Designing a minibinder for a basic surface on pyridoxamine 5'-phosphate oxidase

One leucine stands out at this site because so many of its neighbors are arginines and lysines. The target is pyridoxamine 5'-phosphate oxidase, an enzyme that makes the active form of vitamin B6. The binder is a 94-residue minibinder that meets it with two helices, called helix 3 and helix 4 here, and the acidic loop between them. All structures and outcomes described here were computed, and none was measured.

Target sequence: MDLVIDWRTIRKHFNKSFASNFYVSIASVDVNNNPTVTPIGSLFLNDNPTGFYFEKFPSKLPVHATTNKNICILGVNSNRLFWIKSLFKEKFDTPPAIKLYGVLGEKRKATQKEIERLNRRMKRTNALKGNAYLWKKMDYVRVITFTRVEKINLGKMTSNI

Starting binder: NKALEEQKKILEELKNRNFNFEEMLEILKKQMDSFDPEHGFFYQLIYDQYMMAMYFKALLEDDDDDEEFKEEVEDIQEDLIEATKVIIVLLENQ

Predicted starting complex, target first:
């Protein structure tokens, strides 16, 4: 899988991930080389191999970035019917999970278009009916530049994808 | 088997895009409610299908002309078709 050539396929996978599972997991490393994982529900992938997420609450991600900007993002298709089909057939037709490697960039004010993307996602996932207030005041984004992609390898079940 | 015949009808309507979301969601809701909590496996599968249908409905109600959005609509329709096929197979082997 190639980051640039397959970018649309990668974006489709992350759409399925968000449709079935409201988070991606972002791995980062602190000053003492200790790994940590942060759940992020507001990741968006752009038309090029860049992305952003909304930063409202304190997290360790920007603190870790002061010494090591490298991150890894895991997106999993958590749809049960997809997994049941794949296990029954002993074959995945699409990747069950993808890892995106990248560099955590600067925090900036969100554009109106980025805010509209968040609002549309929250309406579409039915996640905002009880949480509309929480997501309504997301004013800032953190930029990500992607550098490498890996599909999760499940042996023969993923050999054709 | 009323649930199986209803699922087969939903499958054909999804393939042809000849369906009414209100009717489809009502059918799925009734099927969910007909399963005993002790047999939560089918309840959970129909719940997942219902949530996928709700998401598909929300996409189709969005007035977004973006090319990526149009591709997502087609992709979610295909996923819902495949999910319905899985449910049909499982109901047939019940």
């Amino acid at each position: 899988m190639d980051l640039v050539i397959d970018w649309r396929t990668i974006r489709k996978h992350f759409n399925k991930s968000f449709a079935s599972n409201f988070y991606v997991s972002i791995a980062s490393v602190d000053v003492n080389n200790n790994p940590t994982v942060t759940p992020i529900g507001s990741l968006f992938l752009n038309d090029n191999p860049t992305g952003f997420y909304f930063e409202k609450f304190p997290s360790k991600l920007p603190v870790h970035a002061t010494t090591n900007k490298n991150i890894c993002i895991l997106g999993v298709n958590s749809n049960r019917l997809f997994w049941i089909k794949s296990l029954f057939k002993e074959k995945f037709d699409t990747p069950p999970a993808i890892k995106l490697y990248g560099v955590l960039g600067e925090k900036r004010k969100a554009t109106q278009k980025e805010i509209e993307r968040l609002n549309r996602r929250m309406k579409r996932t039915n996640a905002l009916k009880g949480n509309a207030y929480l997501w309504k005041k997301m004013d800032y984004v953190r930029v990500i530049t992607f550098t490498r992609v890996e599909k999760i390898n499940l042996g023969k079940m993923t050999s054709n994808i | 088997n009323k649930a199986l015949e209803e699922q087969k009808k939903i499958l054909e309507e999804l393939k042809n895009r000849n369906f009414n979301f209100e009717e489809m969601l009502e059918i799925l809701k009734k099927q969910m409610d007909s399963f005993d909590p002790e047999h939560g496996f089918f309840y959970q599968l129909i719940y997942d299908q219902y949530m996928m249908a709700m998401y598909f409905k929300a996409l189709l109600e969005d007035d977004d002309d973006d090319e990526e959005f149009k591709e997502e609509v087609e992709d979610i329709q295909e996923d819902l078709i495949e999910a319905t096929k899985v449910i049909i197979v499982l109901l047939e082997n019940q």

That leucine is L81 of the target. In the starting design, binder residues L45, A83, V86 and I87 rested against it, while D48 paired with target R80. Further along, acidic residues of helix 4 faced target R8, R11 and K16, and the end of helix 3 and the loop met R120 and R124. This design was the first baseline.

The first mutant combined F41G, Y55F and D64E. On helix 3, F41 had sat against target I84, and Y55 against A19, R124 and T125; in the loop, D64 had formed salt bridges with R120 and R124. The mutant strongly underperformed the baseline in silico, so the baseline stayed. G41 and E64 had no steady target contact, F55 only grazed A19 and R124, and the binder shifted in its pose. Lost aromatic contact and lost charge pairing may both have contributed, but the three swaps were not separated.

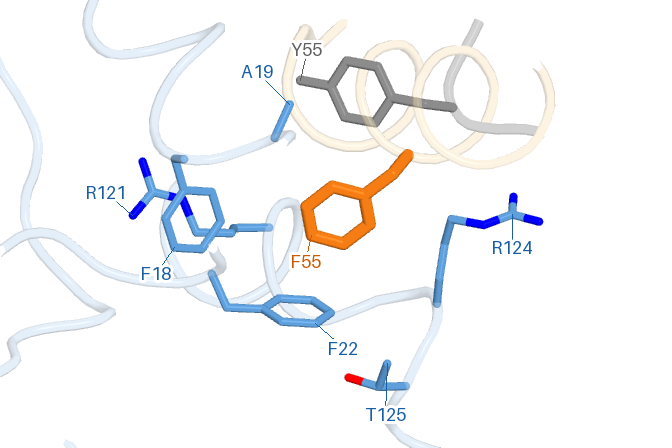
Close-up of Y55F, with the old side chain in gray, the new one in orange and target residues including A19, R121 and R124 in blue. Throughout, dashed lines are the polar contacts of just the one model drawn; the text goes by what most predictions agree on, which may be fewer bonds.

Next came E71Q alone. E71, on helix 4, had paired with target R8. Computed binding went down, and the swap was dropped. Q71 had only a faint contact with K12, although the neighboring D75 picked up a salt bridge to that lysine. The likely reason is charge: glutamine is neutral and cannot form a salt bridge with R8.

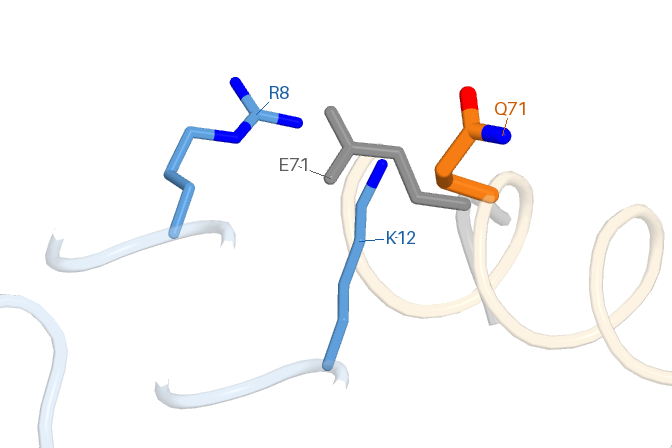
Close-up of E71Q beside target R8 and K12.

E68R reversed a charge on helix 4, where E68 had leaned on target R11 and paired with it, with target D47 an unfavorable like charge nearby. The mutant was computed to be neither favorable nor unfavorable, and the baseline was kept. R68 gained a salt bridge with D47 but now sat near R11 and R117, which are also positive. The new attraction and repulsion may roughly have cancelled.

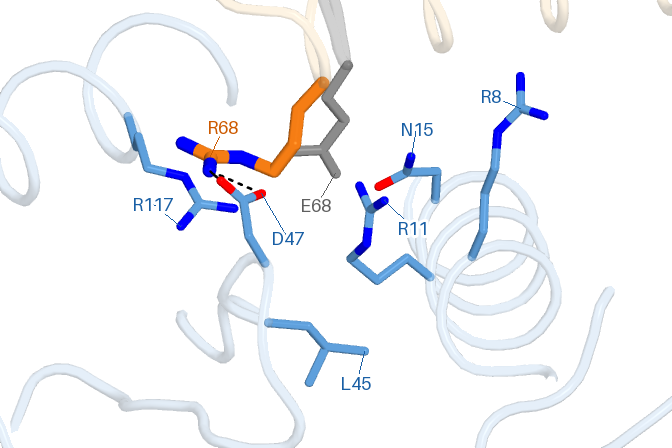
Close-up of E68R, with target R11, D47 and R117 among the residues drawn.

E71D returned to the E71 position and its salt bridge with target R8, this time with a shorter acid. As a predicted binder the mutant was level with the baseline, which stayed in place. D71 still paired with R8, so keeping the negative charge probably mattered more than the side chain's length.

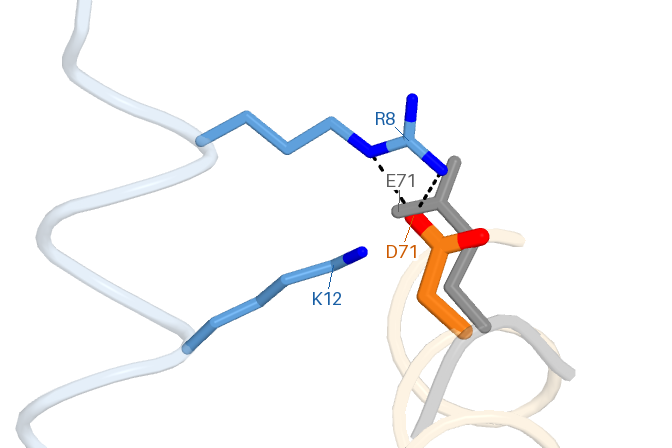
Close-up of E71D beside target R8 and K12.

A83G and V89R were then tried together on helix 4. A83 had rested on target L81, while V89 had no steady partner. The modelled interface improved, and the pair became the new baseline. G83 merely brushed L81, but R89 lay against target F88, and D62 gained a salt bridge with R120. The longer arginine's new contact may have helped, though the pair doesn't show which swap mattered.

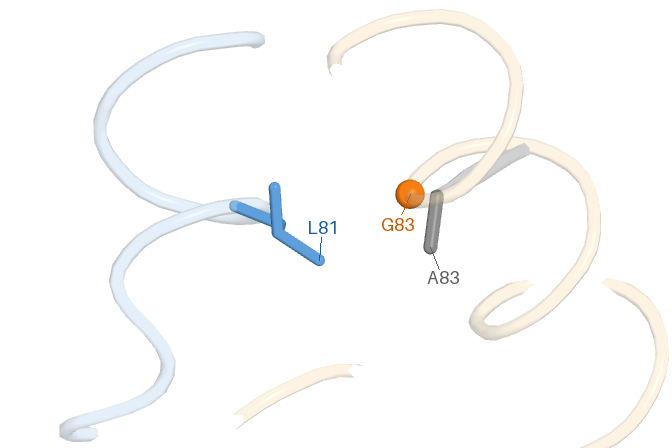
Close-up of A83G beside target L81.

The following mutant joined Q44L on helix 3 to E82D on helix 4. Q44 had lain against target R80, and E82 against K85. Its computed binding neither rose nor fell, so neither swap was kept. L44 still covered R80, and D82 added a salt bridge to K85, but L59 lost its contact with R124 and E72 its salt bridge there. Those gains and losses may have offset each other.

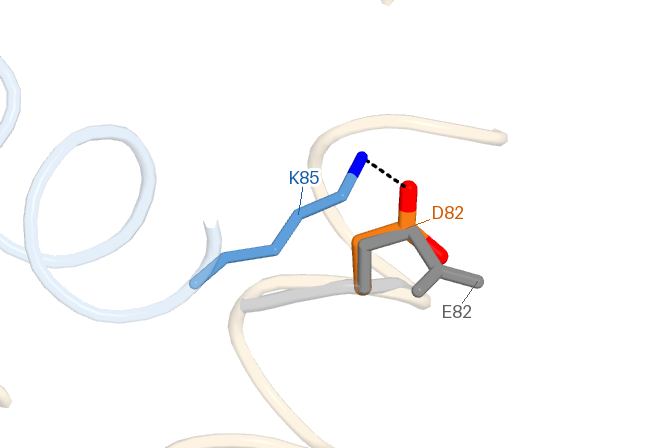
Close-up of E82D beside target K85.

E82D appeared again, now with A58F. A58, on helix 3, had touched target R124, and E82 had rested on K85. The mutant matched the baseline in silico and was not carried forward. F58 kept the contact with R124 and D82 paired with K85, while L59 and D62 both lost their contacts with R124. The bulkier phenylalanine may have gained no more than its neighbors gave up.

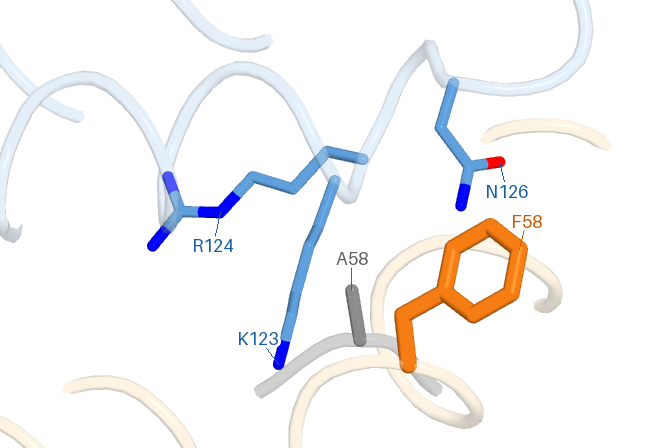
Close-up of A58F, with target K123, R124 and N126 drawn.

Q44S and V86W came next. Q44 had covered target R80; V86, on helix 4, had sat against L81, I84 and K85. This mutant was a far poorer predicted binder, and the baseline stood. S44 still met R80, but W86 touched K85 and F88 and no longer L81 or I84. Tryptophan is much larger than valine and may have fitted poorly there, although Q44S was changed at the same time.

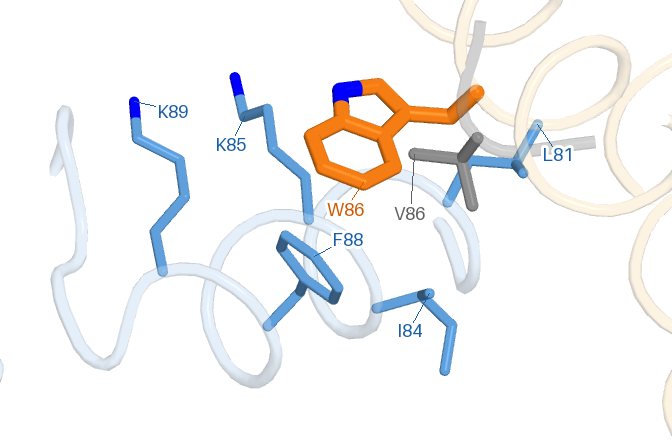
Close-up of V86W, with target L81, I84, K85 and F88 among the residues drawn.

L59E put an acid near the end of helix 3, where L59 had rested on target R124. The mutant outperformed the baseline in silico and replaced it. E59 formed a salt bridge with R121. The pose also shifted, with Q49 reaching N79 and L81 and M52 reaching K16, while D62 lost its pairings with R120 and R124. A negative side chain plausibly suits this arginine-rich patch better than a greasy one.

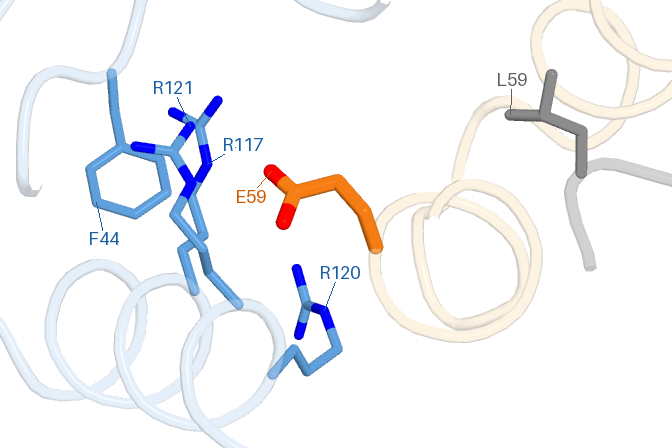
Close-up of L59E, the old binder laid onto the new pose, with target R117, R120 and R121 among the residues drawn.

E82D was then tested by itself, from a baseline in which E82 lay against target K85. Computed binding held steady, and the swap was not adopted. D82 paired with K85 and K89 but also came near D93, a target residue of the same charge. That repulsion may have offset the added pairing.

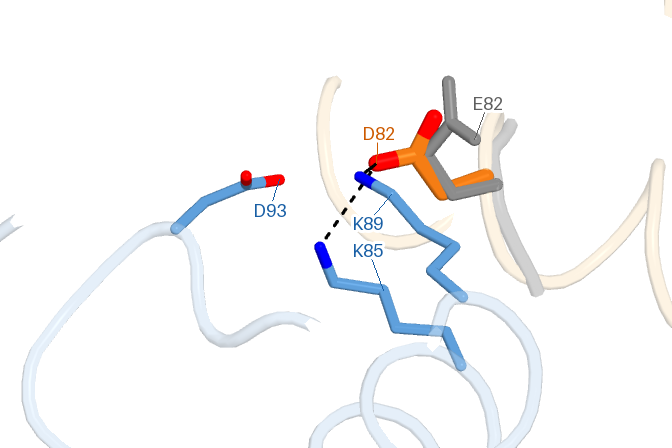
Close-up of E82D beside target K85, K89 and D93.

The next mutant carried E59Q, E72M and E82S. E59 had paired with target R121; E72, on helix 4, had touched K12 and paired with K16; E82 had rested on K85. It was a better predicted binder and became the new baseline. Q59 hydrogen-bonded to R120 through both its backbone and its side chain, M72 lay along K12 and K16, and S82 hardly met K85. Glutamine's polarity and methionine's flexible, nonpolar chain may both suit their places, but the credit can't be divided among the three.

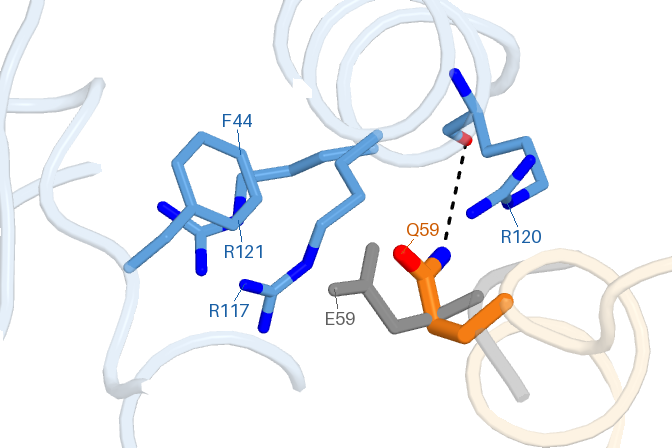
Close-up of E59Q, with target R117, R120 and R121 among the residues drawn.

Y55M, M72I and L80F followed. Y55 had touched target F18, A19, R121 and R124 and hydrogen-bonded to R121; M72 had lain on K12 and K16; L80, on helix 4, had only skimmed L81. The modelled interface deteriorated sharply, and the baseline was unchanged. M55 kept A19 and R121 but not the hydrogen bond, and I72 and F80 had no steady contact. Methionine has no hydroxyl to replace tyrosine's, which may explain part of the loss.

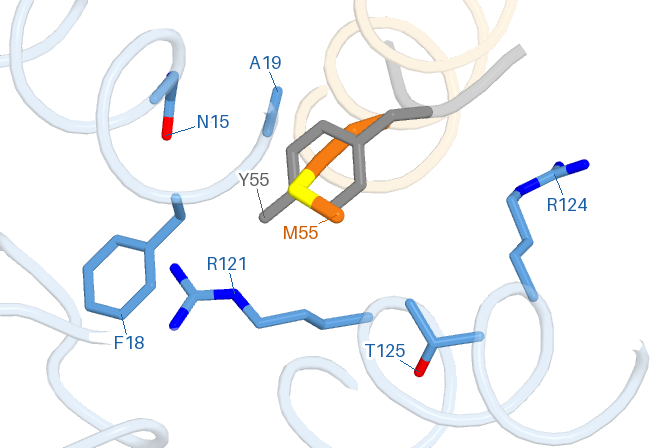
Close-up of Y55M, with target F18, A19, R121 and R124 among the residues drawn.

Then came E71A, D75L and S82T, all on helix 4. E71 had paired with target R8, D75 with K12 and K16, and S82 had scarcely met K85. The combination was computed to be unfavorable and was set aside. A71 touched nothing steadily, L75 just reached K16, and T82 rested on K85. Removing two negative charges from a basic surface is the likeliest cause.

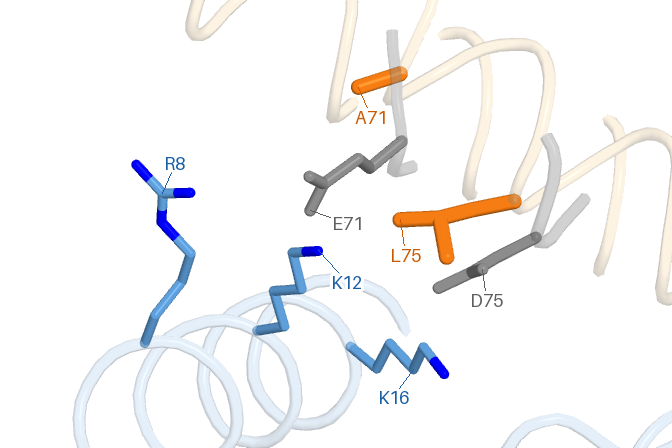
Close-up of D75L and E71A beside target R8, K12 and K16.

E71K, M72I and L80Y were combined next. E71 had paired with target R8, M72 had covered K12 and K16, and L80 had skimmed L81. The mutant underperformed in silico, leaving the baseline in place. K71 made slight contact with K12, I72 touched K12 and N15, and Y80 met L81 no more firmly than before. A positive side chain beside R8 and K12 probably brought repulsion where there had been attraction.

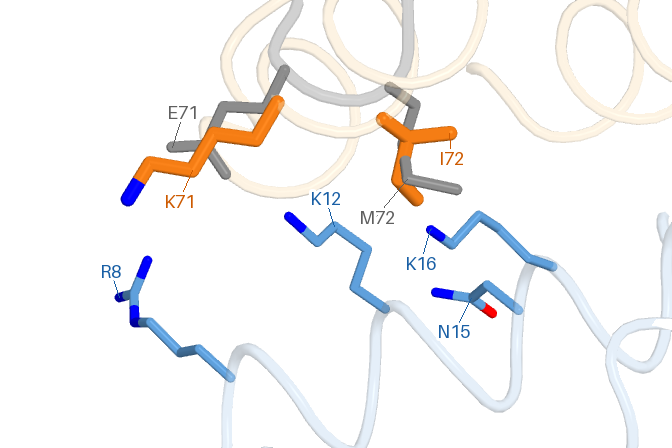
Close-up of M72I and E71K beside target R8, K12, N15 and K16.

Q44D was a single swap on helix 3, where Q44 had hydrogen-bonded to target R80. The mutant was predicted to bind about as well as the baseline, which was retained. D44 rested on R80 and formed a salt bridge with it. D48 already paired with R80, so a second acid may have added little.

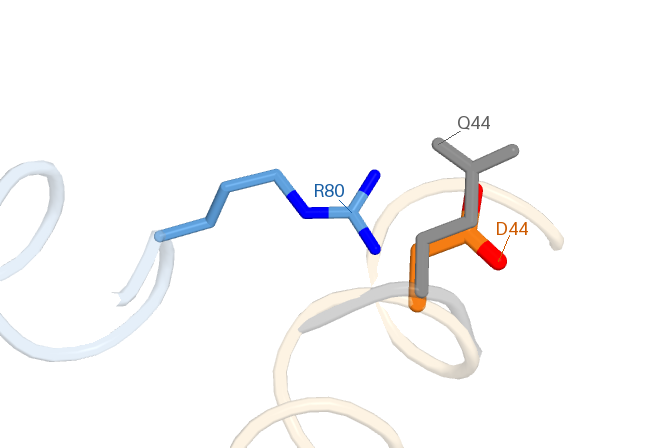
Close-up of Q44D beside target R80.

Another mutant combined Q59I, M72E and S82W. Q59 had hydrogen-bonded to target R120, M72 had lain on K12 and K16, and S82 had only a weak contact with K85. It was computed to be highly unfavorable and was rejected. I59 touched R124, E72 bonded to N15 and R124, and W82 rested on K85, while the pose shifted and Q49 and M52 lost contacts. Isoleucine's side chain cannot hydrogen-bond as glutamine's did, though no single swap can be blamed.

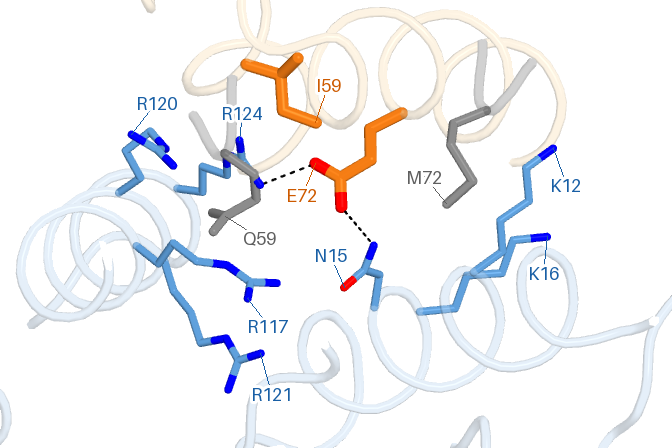
Close-up of M72E and Q59I, with target K12, K16, R120 and R124 among the residues drawn.

That left the E59Q/E72M/E82S mutant as the overall best. Relative to the starting design it carried L59Q, E72M, E82S, A83G and V89R, and it was a far better predicted binder.

Final binder: NKALEEQKKILEELKNRNFNFEEMLEILKKQMDSFDPEHGFFYQLIYDQYMMAMYFKAQLEDDDDDEEFKEMVEDIQEDLISGTKVIIRLLENQ

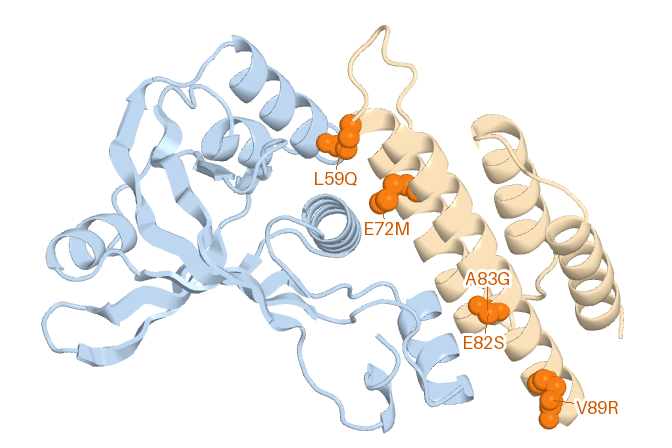
The whole final complex, with the target in pale blue, the binder in pale orange and the side chains that differ from the start shown as orange spheres.

For this target, the predictions favor a binder that answers the basic surface with well-placed acids and keeps a nonpolar patch around L81, I84 and F88. The clearest case is position 71, which wants an acid facing R8: aspartate served as well as glutamate, glutamine alone was worse, and alanine and lysine both appeared in losing combinations. An acid at 75, facing K12 and K16, also looks worth keeping, though its loss was tested only alongside others. Position 59 favors a polar side chain near R120 and R121. Glutamate beat leucine on its own, glutamine came with a further gain, and isoleucine appeared in a much worse mutant.

Position 55 seems to want tyrosine, which can use both its ring and its hydroxyl, and F41 is a sensible residue to keep against I84; both rest on combined swaps. Methionine at 72 and arginine at 89 arrived in improved mutants and are reasonable but unproven choices. At 86, valine looks safer than tryptophan, again with some doubt. Positions 44 and 68 were more forgiving: leucine or aspartate at 44, and even arginine at 68, changed little. At 82, aspartate did no better than glutamate, so extra charge there is not a priority. Above all, the predictions advise against giving up the acid at 71 or placing a greasy side chain at 59.